# Side-chain choices in a minibinder for an Xre family regulator

The starting design is a 94-residue minibinder that rests its fourth and fifth helices against the target, a bacterial Xre family transcriptional regulator.

Target: MSKKDLQKFGKRLKFLRLDKELTQLELAEILDMSPNFIGMIERGERNTTVENVFKIARALGIKPSNLFEEL

Starting design: STERVVRAVERAVREASSPRVAAIFREAVDPRGDPDAVMARMAAEVGDARRVQRAVGRALRRVARSPRGLSPEERARKREILRIFFIELNARLQ

Modelled complex:
Amino acid sequence: MSKKDLQKFGKRLKFLRLDKELTQLELAEILDMSPNFIGMIERGERNTTVENVFKIARALGIKPSNLFEEL
Amino acid sequence: STERVVRAVERAVREASSPRVAAIFREAVDPRGDPDAVMARMAAEVGDARRVQRAVGRALRRVARSPRGLSPEERARKREILRIFFIELNARLQ
């Protein structure tokens, strides 16, 4: 996944998280992840697994495909 | 004990949804029953889940910002409550 793709994914994740009024800490707590890891993903600095994509989508109450849509 | 965390959320759920859903929430944090059945009832009764989720989030942040903060047990309870409303409830609303 290119750096540009990671940045698009991260921006989409941030948008969807904020739409649910969750802090990075709260989302991390829901997912049993570190807030730093969530922050790095949102900034496009870290890739994530398909398993984590599904976990994130469940926590946000969305389809996994929504995480790949452009804002 | 974690009662002040549970009570704050129960109050928020009652106000954002109903006394019945607040009672179901009390059942959900008590591991004595069938958790799948409890969550199914909550999903059926909750009404506006997004409104409830926002109210729960606000209640948890308010308790966490109290002068003494949260103990380790209270942090664990907060995490459990977040999972109830964002993982378990969402899984049953689609």

Arginines on helix 4 meet the target's Lys20, Glu21 and Glu26. Helix 5 runs past target Glu29, covers the nonpolar Leu22, Ile30 and Ala59, and reaches Gly61.

All structures and binding effects here are computed, not observed. Each round mutates the parent, the best design so far.

## Phenylalanine in place of Arg58

What does this helix 4 mutation do to target engagement? Probably weakens it. Arg58 only grazes target Glu21, yet the variant cannot be placed reliably. Losing positive charge near an acidic surface may be responsible.

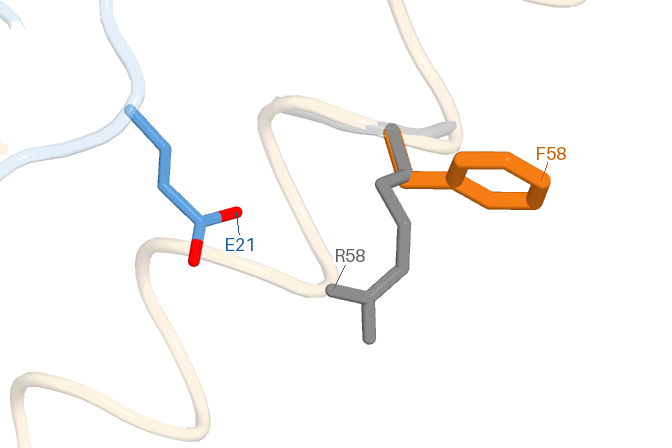
Phenylalanine (orange) in place of Arg58 (gray), overlaid on the parent's pose, with target Glu21 (blue). Here and below, any dashes link polar atoms that lie close in one sampled model; only those that persist from model to model count as bonds in the text.

## Lysine in place of Arg83

Does this helix 5 mutation leave binding unchanged? No, predicted binding rises sharply. Arginine hydrogen-bonds to the backbone of target Ile30, whereas lysine forms a salt bridge with target Asp32, apparently a better use of the same charge. This variant becomes the parent.

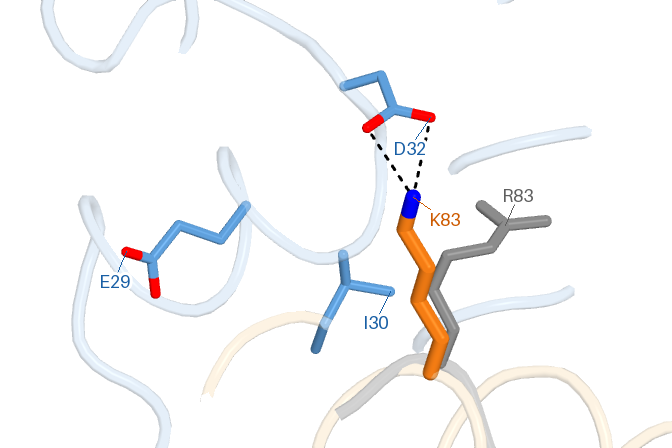
Lysine in place of Arg83, with target Glu29, Ile30 and Asp32.

## Arginine in place of Lys78

Would this helix 5 mutation be a step backward? Yes, modelled binding worsens. Both residues pair with target Glu29, but binder Leu82 loses contact with that glutamate. The bulkier charged group may disturb local packing.

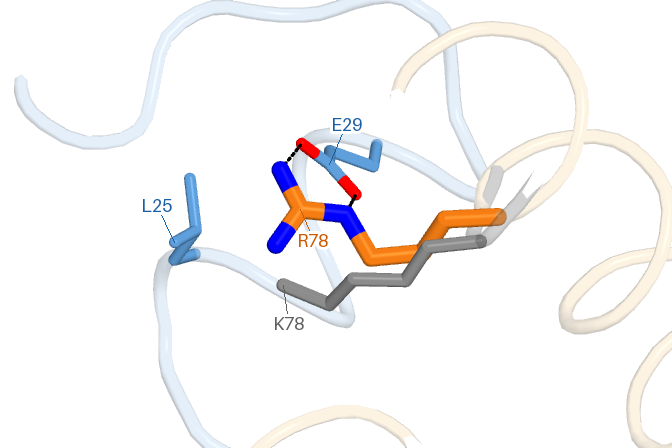
Arginine in place of Lys78, with target Leu25 and Glu29.

## Threonine in place of Arg61

Would one expect this helix 4 variant to bind less well than the parent? Yes, much weaker binding is expected. Arginine hydrogen-bonds to the target's Glu21 backbone and lies against Glu26 in a salt bridge. Threonine, short and neutral, scarcely reaches either, and rearranged contacts nearby apparently cannot compensate.

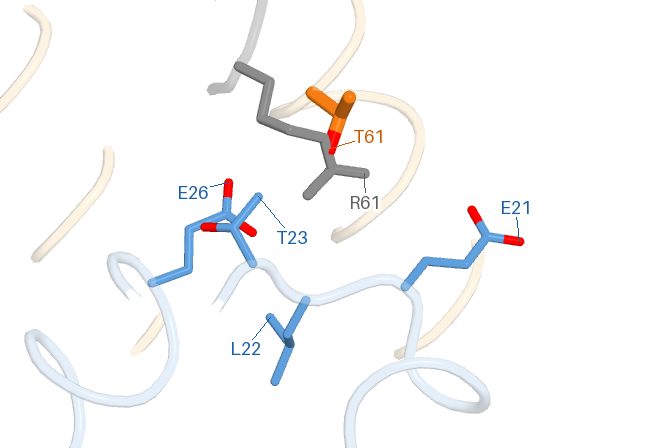
Threonine in place of Arg61, with target Glu21, Leu22, Thr23 and Glu26.

## Glutamate in place of Arg50, tryptophan in place of Arg58

How do these helix 4 mutations affect engagement? It is probably far weaker. In this parent, Arg50 pairs with target Asp19 and Arg58 with target Glu21. The variant finds no convincing placement, perhaps because both attractions vanish, though neither mutation can be blamed alone.

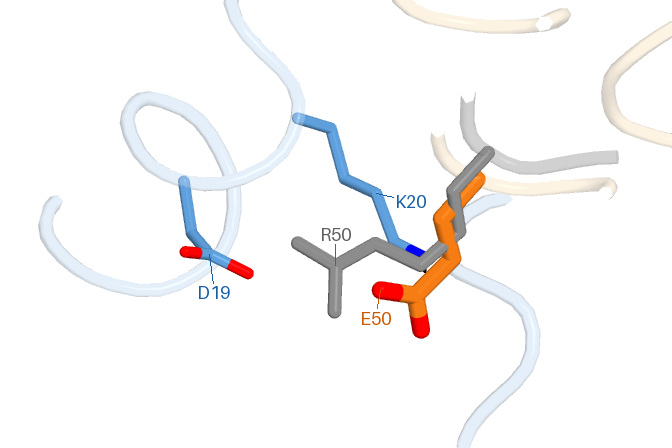
Glutamate in place of Arg50, with target Asp19 and Lys20.

## Tyrosine in place of Arg79

Is binding the same after this helix 5 mutation? No, computed binding falls steeply. Arg79 lies against target Glu29, while the variant's position is uncertain. A neutral ring may suit that acidic neighbour poorly.

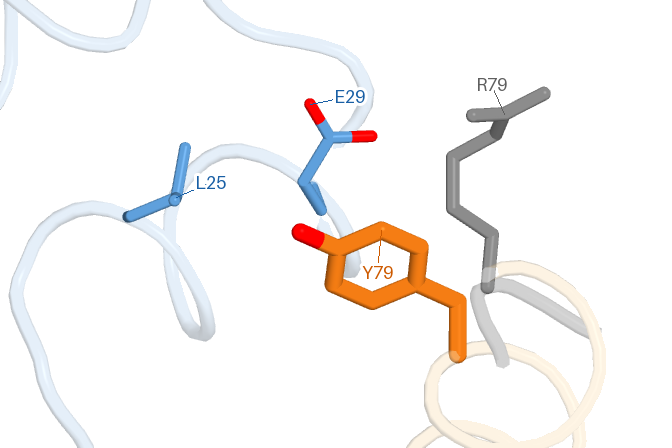
Tyrosine in place of Arg79, with target Leu25 and Glu29.

## Alanine in place of Val38, leucine in place of Ile87

Would this pair set the binder back? No, it is a predicted step forward. On helix 5, leucine keeps isoleucine's contacts with target Ile30 and Ala59 and adds target Arg58. Position 38, on helix 3, makes no lasting target contact either way. Their contributions cannot be separated, and both carry forward.

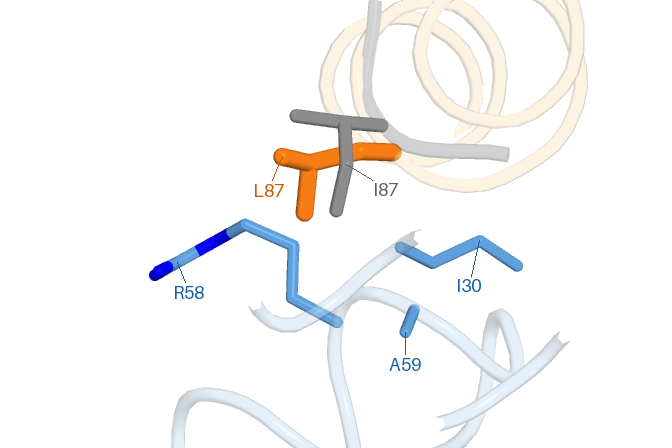
Leucine in place of Ile87, with target Ile30, Arg58 and Ala59.

## Asparagine in place of Arg79

Should one anticipate weaker binding from this mutation? Yes, weaker binding is anticipated. Both side chains touch target Glu29, so the contacts offer no explanation. As with tyrosine, the missing positive charge may matter.

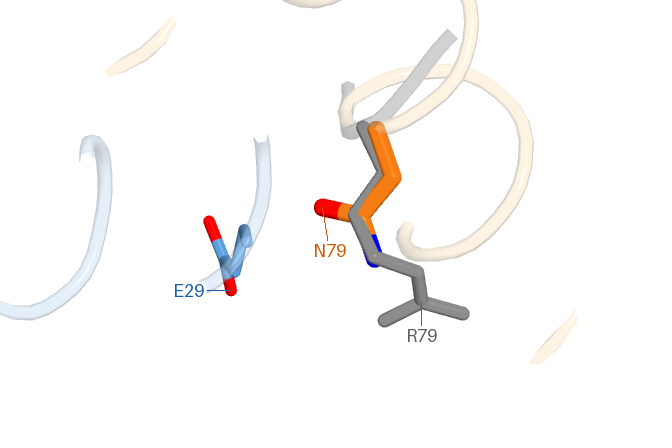
Asparagine in place of Arg79, with target Glu29.

## Histidine in place of Arg61

What follows for target engagement with histidine here? Probably a large loss. Arginine's bonds to target Glu21 and Glu26 give way to glancing contact with target Thr23 and Glu26. Like threonine, histidine seems to lack the reach and dependable charge.

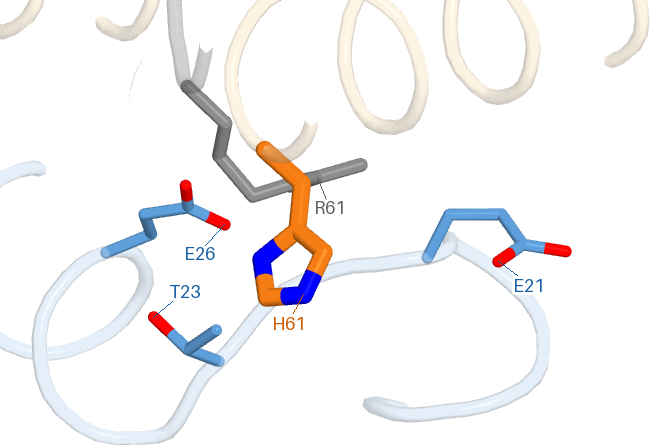
Histidine in place of Arg61, with target Glu21, Thr23 and Glu26.

## Isoleucine in place of Phe86

Does binding hold steady with this helix 5 mutation? No, it is predicted to drop greatly. Isoleucine still meets target Leu22 and Ile30, but binder Asn90 loses its hydrogen bond to target Arg58. The broad ring may seat the helix better.

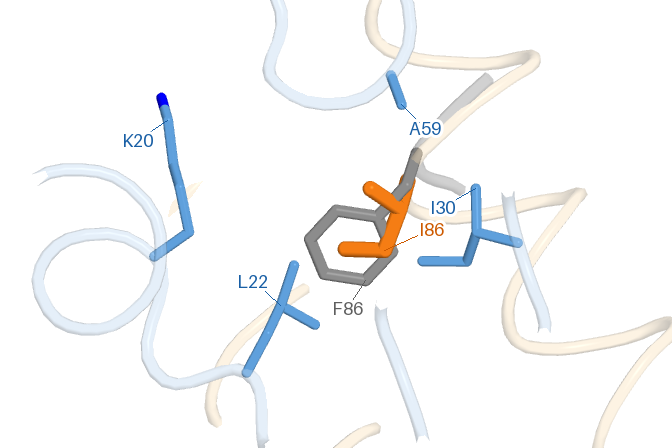
Isoleucine in place of Phe86, with target Lys20, Leu22, Ile30 and Ala59.

## Tyrosine in place of Lys78

Is this mutation a step backward? Yes, computed binding worsens. Neutral tyrosine gives up the salt bridge to target Glu29 and only skims the surface. Binder Arg75 takes over the pairing, but Leu82 again loses contact with that glutamate, which may contribute.

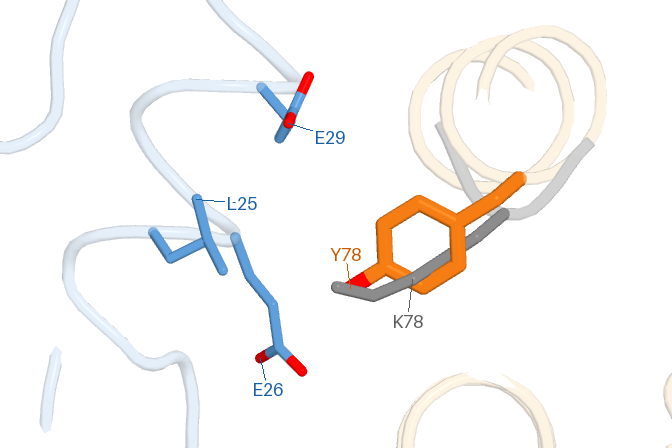
Tyrosine in place of Lys78, with target Leu25, Glu26 and Glu29.

## Methionine in place of Arg61, serine in place of Asn90

Would one expect this variant to trail the parent? Yes, far weaker binding is expected, and no trustworthy complex emerges. Methionine cannot form arginine's salt bridge with target Glu26, and serine may be too short for asparagine's hydrogen bonds to target Arg58 and Ala59. Either or both could be responsible.

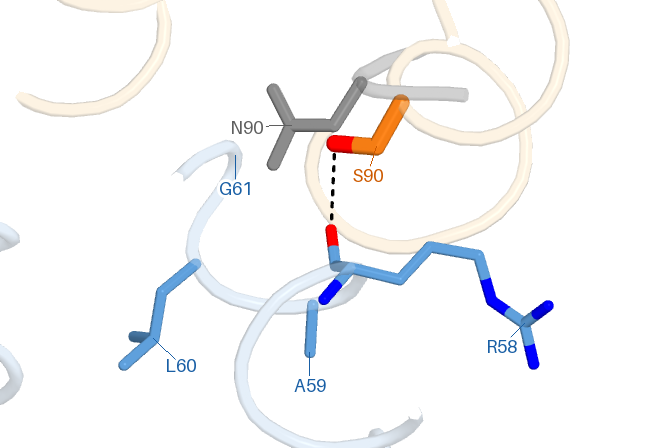
Serine in place of Asn90, with target Arg58, Ala59, Leu60 and Gly61.

## Leucine in place of Gly57

What is the consequence of this helix 4 mutation? Probably stronger engagement. Glycine only brushes target Glu26, whereas leucine rests against target Leu22. The added nonpolar contact seems to outweigh reduced packing on target Glu26 and the loss of binder Arg58's salt bridge. This variant becomes the parent.

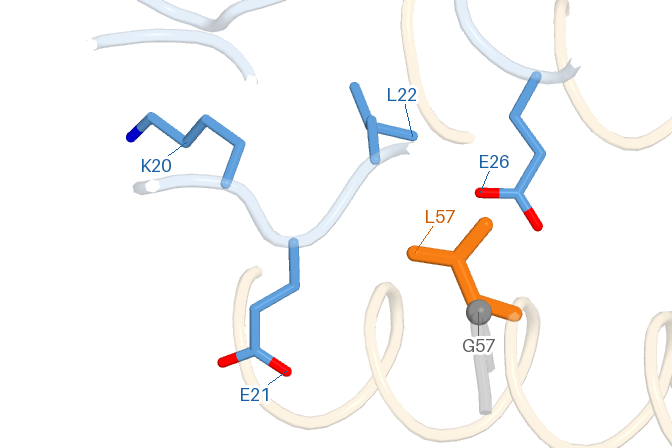
Leucine in place of Gly57, with target Lys20, Glu21, Leu22 and Glu26.

## Tryptophan in place of Leu82

Does this helix 5 mutation leave binding as it was? No, modelled binding falls sharply. Leucine touches target Glu29, while tryptophan reaches target Leu22, Glu26 and Ile30. Binder Arg79 and Lys83 both lose packing, however, suggesting that the large ring crowds the interface.

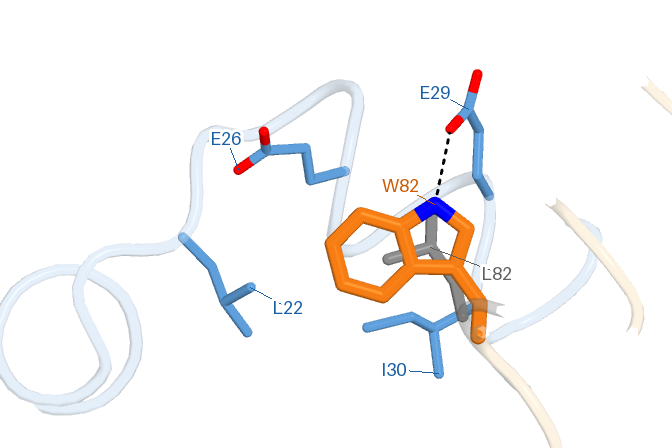
Tryptophan in place of Leu82, with target Leu22, Glu26, Glu29 and Ile30.

## Glutamine in place of Asn90

Would this helix 5 mutation cost the binder ground? Yes, predicted binding worsens. Glutamine still touches target Gly61 but loses the backbone hydrogen bonds to target Arg58 and Ala59. One extra carbon presumably misplaces the amide.

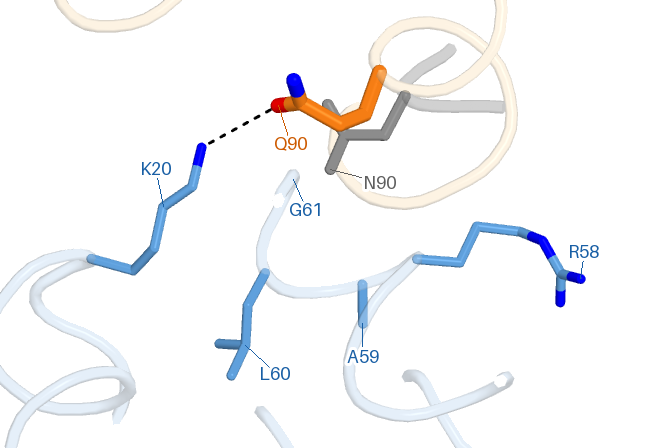
Glutamine in place of Asn90, with target Lys20, Arg58, Ala59, Leu60 and Gly61.

## Valine in place of Phe86

Would one anticipate poorer binding than the parent's? Yes, much poorer binding is anticipated. Valine retains contact with target Leu22 and Ile30, but binder Asn90 loses both hydrogen bonds to the target backbone. As with isoleucine, a smaller, branched residue may shift the helix.

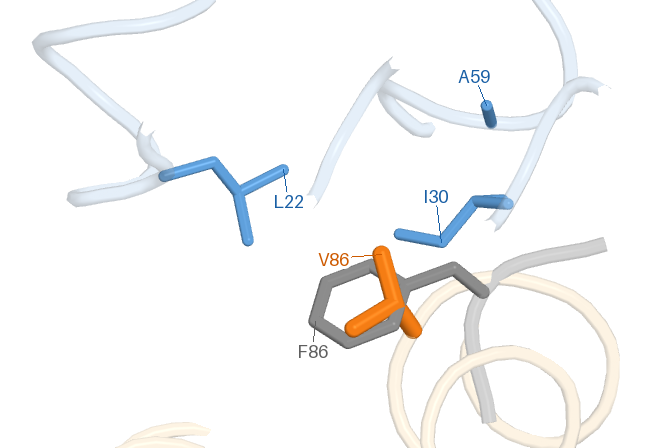
Valine in place of Phe86, with target Leu22, Ile30 and Ala59.

## What this target wants from a binder

The best design carries Ala38, Leu57, Lys83 and Leu87, and is predicted to bind far better than the start.

Final design: STERVVRAVERAVREASSPRVAAIFREAVDPRGDPDAAMARMAAEVGDARRVQRAVLRALRRVARSPRGLSPEERARKREILKIFFLELNARLQ

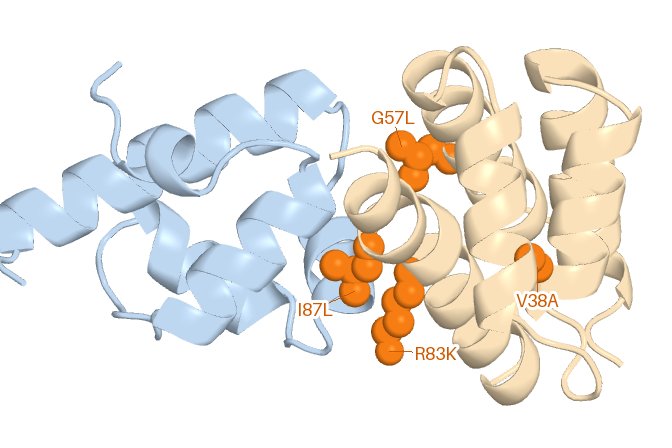
The final complex, with the target pale blue, the binder pale orange and side chains that differ from the start as orange spheres.

The predictions favor nonpolar cover for the target's Leu22, Ile30 and Ala59: phenylalanine at binder position 86, flanked by leucines at 57 and 87, the latter tested only alongside Ala38. Around this patch they favor positive charge, with Arg61 facing target Glu26, Lys78 and Arg79 facing target Glu29, and Lys83 facing target Asp32. Binder Arg58 also seems worth keeping, as does Arg50, though it is never mutated alone. At position 90, asparagine's short amide suits the target backbone.

They disfavor removing these charges, exchanging either lysine for arginine, putting small branched residues at 86, enlarging Leu82 to tryptophan or lengthening Asn90.